# Nanobody substitutions against an Alcaligenes phage tail assembly protein

The target is a phage tail assembly protein from Alcaligenes, possibly a single domain of it.

Target sequence: MKDETIQKQTPVTTQPGQVELDTPIKRGADVITHVQLRKPKSGELRGLNLANLANLDVSSLIKLIPRISQPALVEQEVANLDPADLTALGVEVATFLAPKKLQQDFQ

Starting nanobody, numbered sequentially along the chain: QVQLQESGGGLVQPGGSLRLSCAASGSVPLGYIVGWYRQAPGKQREPVAISLSRSNLKYAEPVKGRFTISRDNAQNKVYLQMNSLKPEDTAVYYCWLYQLATGEESWGQGTQVTVSS

All structures and binding changes here are computed predictions, not laboratory measurements.

## CDR1 and CDR2

Q: Is changing the binder's serine 53 to tyrosine likely to harm binding?

A: Yes, it is likely harmful. Ser53 hydrogen-bonds to target Glu92, whereas the variant has no reliable modelled placement. The ring may be too large to put its hydroxyl where serine's sits. The starting design remains the running best.

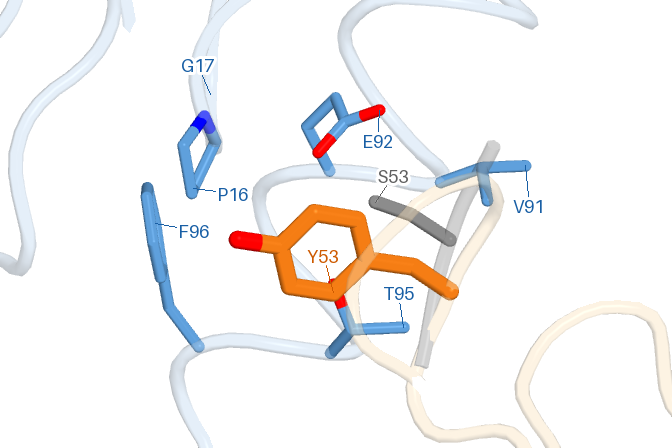
Serine 53 to tyrosine near target Glu92 and Thr95, with the old side chain gray, the new one orange and target residues blue. The close-ups each come from a single predicted structure, whose polar contacts are dashed; only those that persist from model to model count as bonds in the text.

Q: If I introduce leucine 30 to threonine and isoleucine 50 to phenylalanine, does predicted binding go down?

A: Yes, it drops, and the pair is discarded. Binder Leu30 rests against target Thr87, and Ile50 against target Phe106. The variant docks without confidence, and neither substitution can be blamed separately.

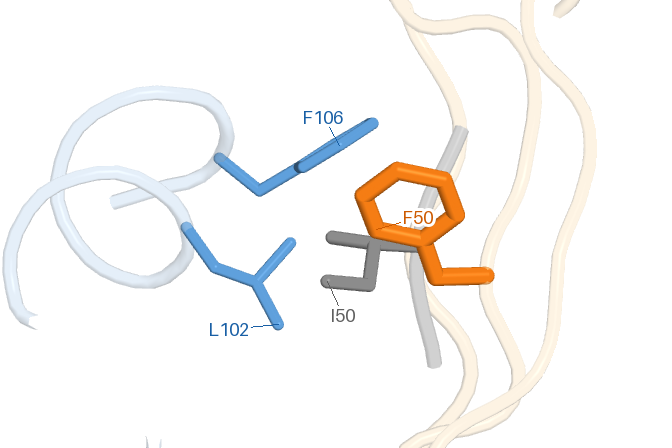
Isoleucine 50 to phenylalanine beside target Leu102 and Phe106.

Q: If the leucine 30 to alanine variant were made, would it lose grip on the target?

A: No, its predicted grip stays about the same. Ala30 trades target Thr87 for Asn55 and Leu56, while binder Leu100 gains target Ala98. These contacts may offset the lost bulk. The running best keeps leucine.

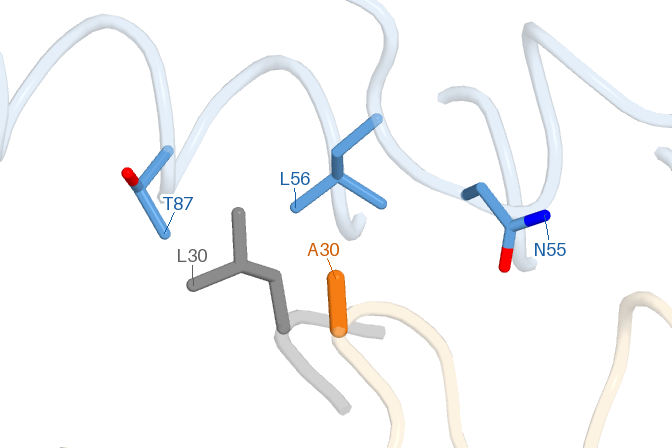
Leucine 30 to alanine near target Asn55, Leu56 and Thr87.

Q: Is serine 55 to phenylalanine likely to be harmful to binding?

A: No, it is likely neutral, and is not adopted. Binder Ser55 touches target Thr14 and hydrogen-bonds to Glu92 and the backbone of Gln15 and Gln18. The ring instead lies against target Pro11 and Thr14, and binder Leu30 gains target Leu56. Either the hydrogen bonds contribute little or the new packing compensates.

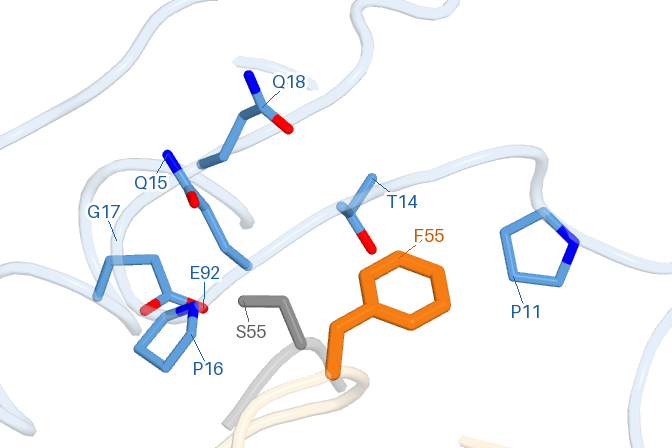
Serine 55 to phenylalanine among target Pro11, Thr14, Gln18 and Glu92.

Q: If I change leucine 30 to isoleucine, does predicted binding go down?

A: No, it holds roughly steady. Packing against target Thr87 gives way to glancing contacts with Leu56, Thr87 and Val91. This position seems to tolerate several aliphatic shapes, and leucine stays.

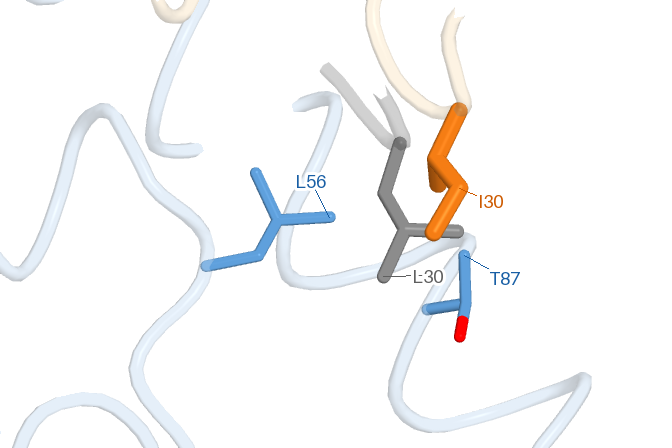
Leucine 30 to isoleucine near target Leu56 and Thr87.

Q: Would a lysine 58 to isoleucine variant lose grip on the target?

A: Yes, its predicted grip loosens, so it is set aside. Binder Lys58 hydrogen-bonds to target Gln103 and leans on Phe106 and Gln107. The variant finds no dependable pose, perhaps because isoleucine's side chain cannot donate a hydrogen bond.

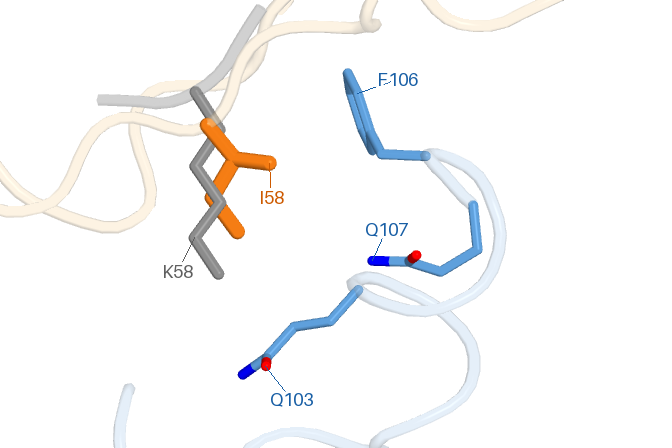
Lysine 58 to isoleucine beside target Gln103, Phe106 and Gln107.

Q: Is isoleucine 50 to aspartate likely to harm binding?

A: No, it is likely beneficial, and becomes the running best. Asp50 still meets target Phe106. Binder Ile33 gains target Leu102, and Lys58 now hydrogen-bonds to the backbone of target Leu102 and Gln104, although binder Pro47 loses target Asp105. A carboxylate is not an obvious partner for phenylalanine, so the benefit may be indirect, with the target's C-terminal tail settling differently.

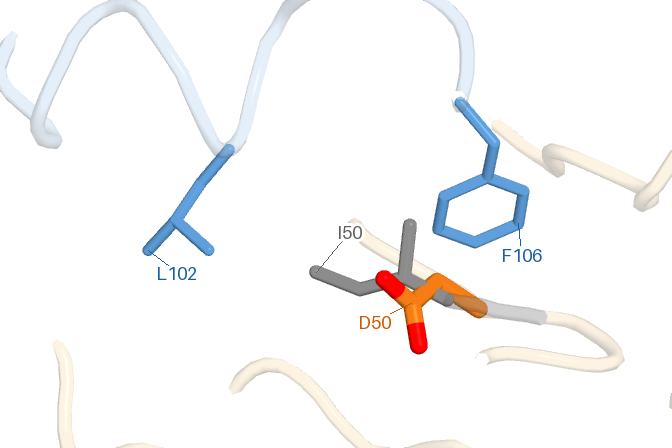
Isoleucine 50 to aspartate beside target Leu102 and Phe106.

## Across the three binding loops

Q: If I combine leucine 30 to aspartate, leucine 57 to glutamate and alanine 101 to valine, does predicted binding go down?

A: Yes, it drops sharply, with no trustworthy pose. In the running best, which stands, Leu30 grazes target Leu56 and Val91, Leu57 grazes target Thr14, and Ala101 meets target Asn55. Two new charges near largely nonpolar groups could be costly, but so could valine's bulk.

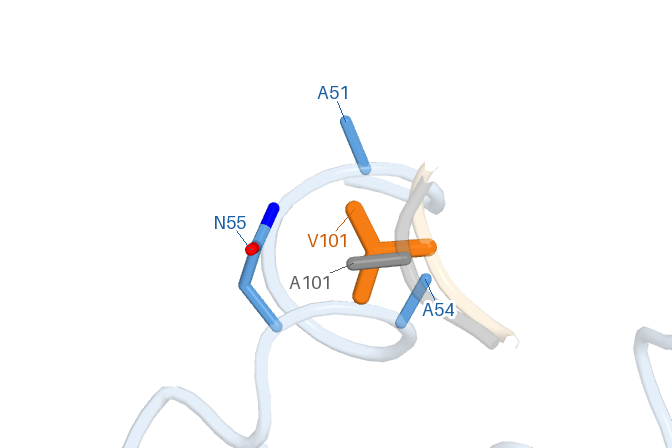
Alanine 101 to valine, overlaid on the earlier design's pose, near target Ala54 and Asn55.

Q: If the serine 55 to glycine variant were made, would it lose grip?

A: No, its predicted grip tightens, giving a new running best. Binder Ser55's hydrogen bonds to target Glu92 and the Gln18 backbone disappear, and Gly55 merely brushes target Val12, Thr14, Gln15 and Pro16. The contacts do not explain the gain, though glycine's backbone freedom may help. As with phenylalanine, serine's bonds look dispensable.

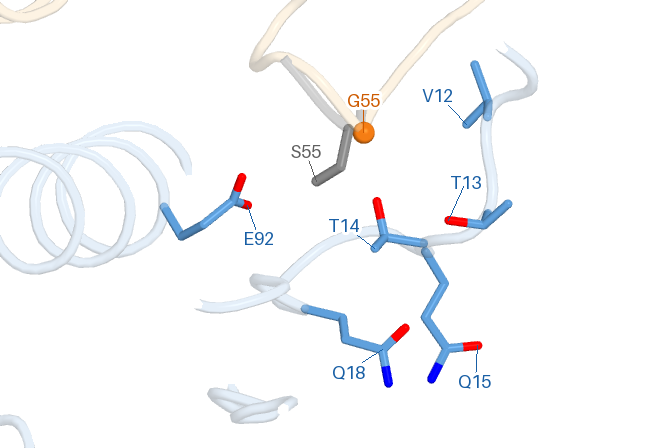
Serine 55 to glycine near target Val12, Thr14, Gln18 and Glu92.

Q: Is leucine 100 to isoleucine likely to be harmful?

A: Yes, predicted binding suffers, and leucine stays. Binder Leu100 lies against target Ala94 and Thr95. Isoleucine keeps Ala94 but exchanges Thr95 for Leu97, and binder Ala101 loses target Asn55. In this background, branching nearer the backbone may shift CDR3 on the target's helix.

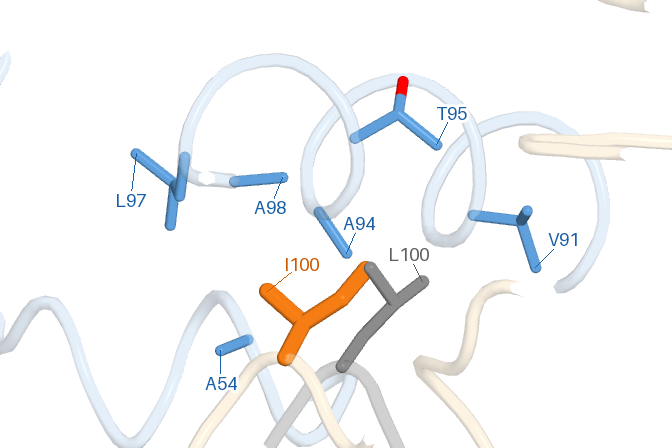
Leucine 100 to isoleucine near target Ala94, Thr95 and Leu97.

Q: If I introduce leucine 52 to tyrosine and lysine 58 to asparagine, does predicted binding go down?

A: Yes, it falls steeply, and both are dropped. Binder Leu52 lightly touches target Val91, Thr95, Leu102 and Gln103, while Lys58 bonds to the tail's backbone and contacts target Phe106. No convincing complex emerges. Tyrosine may crowd the site or asparagine may fall short, but this trial cannot distinguish them.

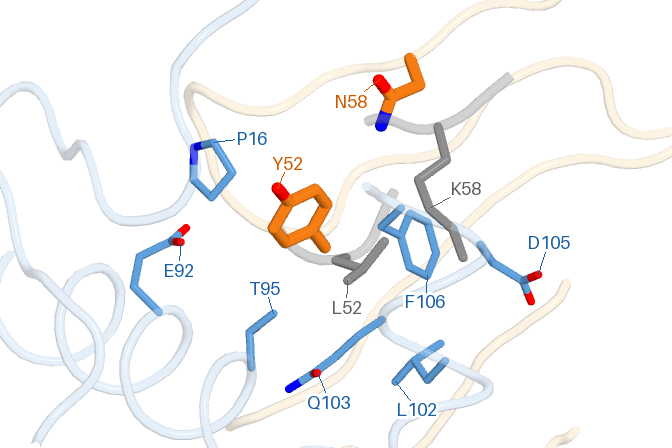
Leucine 52 to tyrosine and lysine 58 to asparagine near target Thr95, Leu102, Gln103 and Phe106.

Q: Would a variant with isoleucine 33 to valine and leucine 100 to arginine lose grip?

A: Yes, its predicted grip loosens greatly, and its placement is uncertain. Binder Ile33 contacts target Leu102, and Leu100 covers target Ala94 and Thr95. Shortening one hydrophobic side chain and charging the other could weaken either patch. The running best is unchanged.

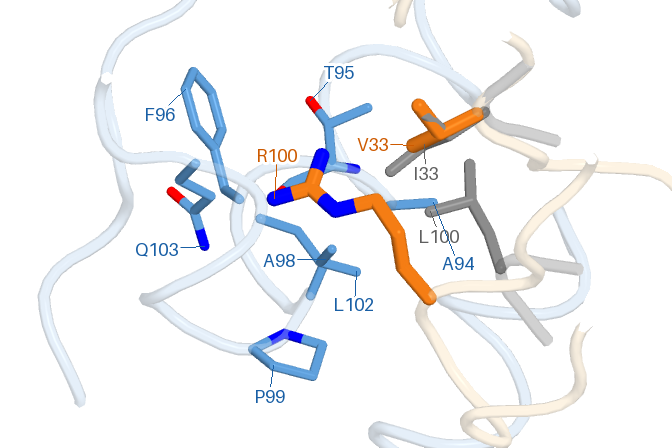
Leucine 100 to arginine and isoleucine 33 to valine, overlaid on the earlier design's pose, near target Ala94, Thr95 and Leu102.

Q: Is alanine 101 to proline likely to harm binding?

A: Yes, it is likely harmful here, so alanine stays. The binder residue's contact moves from target Asn55 to Ala54. Proline restricts the backbone, which may suit this version of CDR3 poorly.

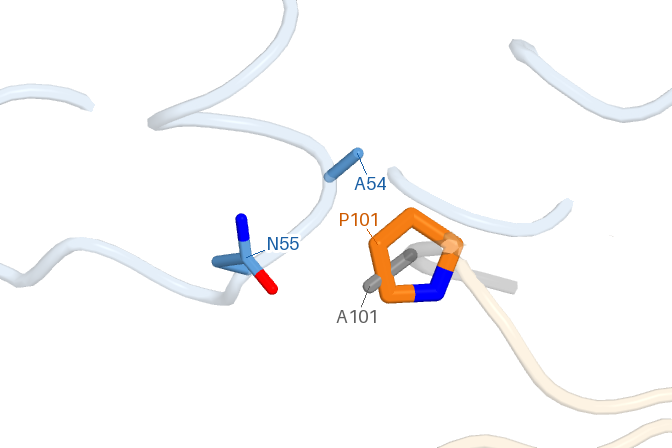
Alanine 101 to proline beside target Ala54 and Asn55.

## The target's helices and tail

Q: If I introduce glycine 31 to alanine and lysine 58 to histidine, does predicted binding go down?

A: No, it goes up, and both join the running best. Gly31 only skims target Val91, and Ala31 adds light contacts with Leu56 and Ala94. Lys58 bonds to the backbone of target Leu102 and Gln104 and touches Phe106. His58 instead bonds to the Gln103 backbone and packs along Gln103, Gln104, Asp105 and Phe106. This trial alone cannot divide the credit.

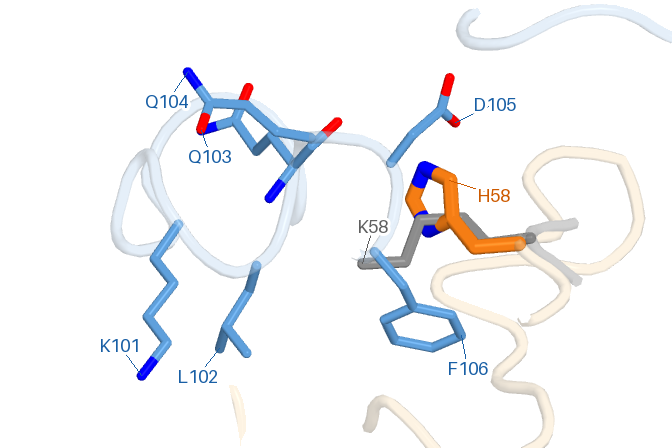
Lysine 58 to histidine along target Leu102 through Phe106.

Q: If valine 28 to isoleucine, glycine 55 to serine and glutamate 105 to serine were combined, would the binder lose grip?

A: Yes, its predicted grip loosens markedly, leaving no credible pose, and none is kept. Binder Val28 and Glu105 have no consistent target contacts, while Gly55 skims target Thr14, Gln15 and Pro16. Restoring serine undoes an earlier gain, but the other substitutions could also matter through loop shape.

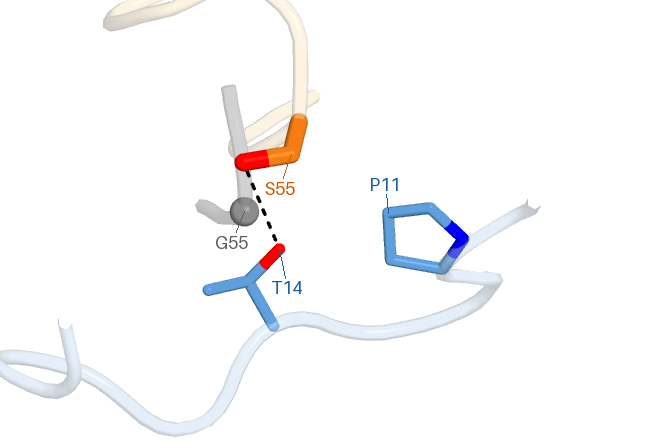
Glycine 55 to serine near target Pro11 and Thr14.

Q: With Ala31 and His58 in place, is alanine 101 to proline likely to be harmful?

A: Yes, it is likely very harmful, and is not adopted. Binder Ala101 now rests on target Ala54, whereas the proline variant cannot be placed confidently. Its rigidity may again sit badly with the surrounding sequence.

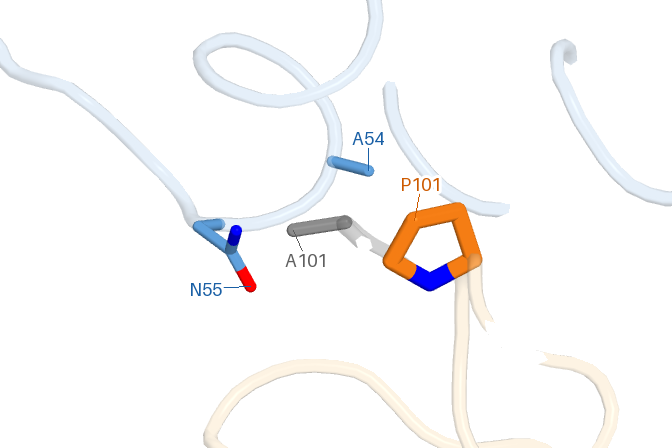
Alanine 101 to proline near target Ala54 and Asn55.

Q: If I change alanine 31 to phenylalanine, does predicted binding go down?

A: Yes, it drops heavily, so Ala31 stays. Its methyl group just reaches target Leu56, Val91 and Ala94. The variant lacks a reliable pose, suggesting that this nonpolar nook has no room for a ring.

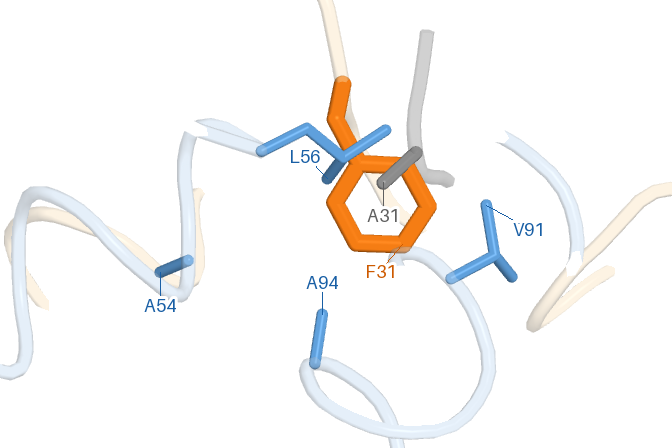
Alanine 31 to phenylalanine among target Leu56, Val91 and Ala94.

Q: Would a histidine 58 to lysine variant lose grip?

A: Yes, its predicted grip loosens, and histidine stays. Lysine regains its bonds to the backbone of target Leu102 and Gln104 but packs only against Phe106. Because binder Ala31 is retained, this isolates a benefit from His58, plausibly its ring's broader contact with the tail.

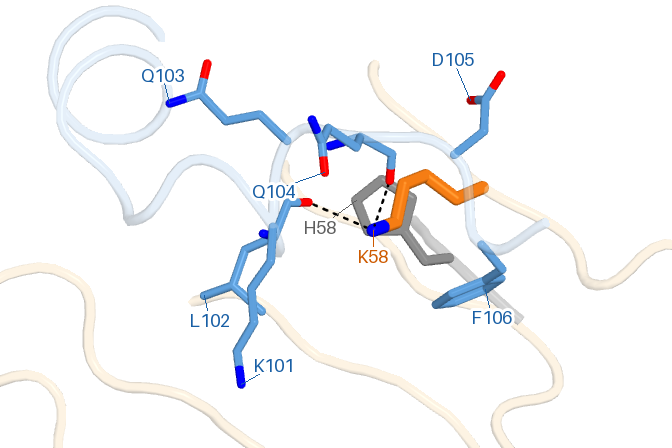
Histidine 58 to lysine along target Leu102 through Phe106.

Q: Are proline 29 to serine, leucine 100 to isoleucine and alanine 101 to proline together likely to harm binding?

A: No, they are likely beneficial, and all are kept. Binder position 29 has no steady contact before or after. Ile100 retains target Ala94 and Thr95, and Pro101 adds target Asn55 to Ala54. Both CDR3 substitutions lower predicted binding when tried singly, so they may accommodate each other or depend on Ser29. No variant separates these possibilities.

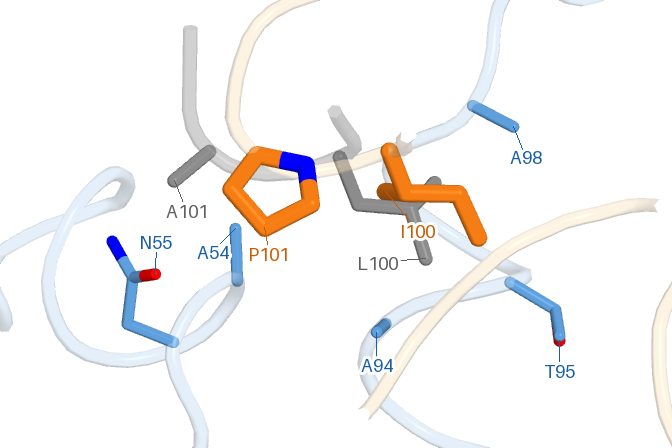
Leucine 100 to isoleucine and alanine 101 to proline near target Ala54, Asn55, Ala94 and Thr95.

## What the target wants from a binder

The best design overall carries Ser29, Ala31, Asp50, Gly55, His58, Ile100 and Pro101, with a confidently modelled interface and far better predicted binding than the start.

Final sequence: QVQLQESGGGLVQPGGSLRLSCAASGSVSLAYIVGWYRQAPGKQREPVADSLSRGNLHYAEPVKGRFTISRDNAQNKVYLQMNSLKPEDTAVYYCWLYQIPTGEESWGQGTQVTVSS

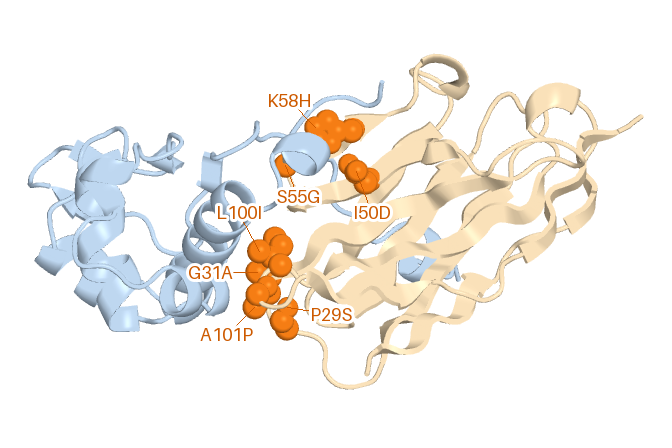
The whole final complex, with the target pale blue, the binder pale orange and side chains that differ from the start as orange spheres.

At the target's tail, the predictions favor binder His58, which combines a backbone hydrogen bond with broad packing, and Asp50 beside target Phe106. Binder Ile33, Trp96 and Tyr98 give target Leu102 hydrophobic cover, though their individual contributions are untested.

Along the target's helices, they favor a small polar Ser53 facing target Glu92, a small residue at binder position 31, and aliphatic side chains at 30, 52 and 100. Beside the target's N-terminal loop, glycine is preferred at binder position 55.

The predictions argue against tyrosine at binder position 53, phenylalanine at 31 and isoleucine at 58. Charges at 30, 57 or 100 are suspect, but appear only in combinations. Ile100 and Pro101 are favored only as a set with Ser29.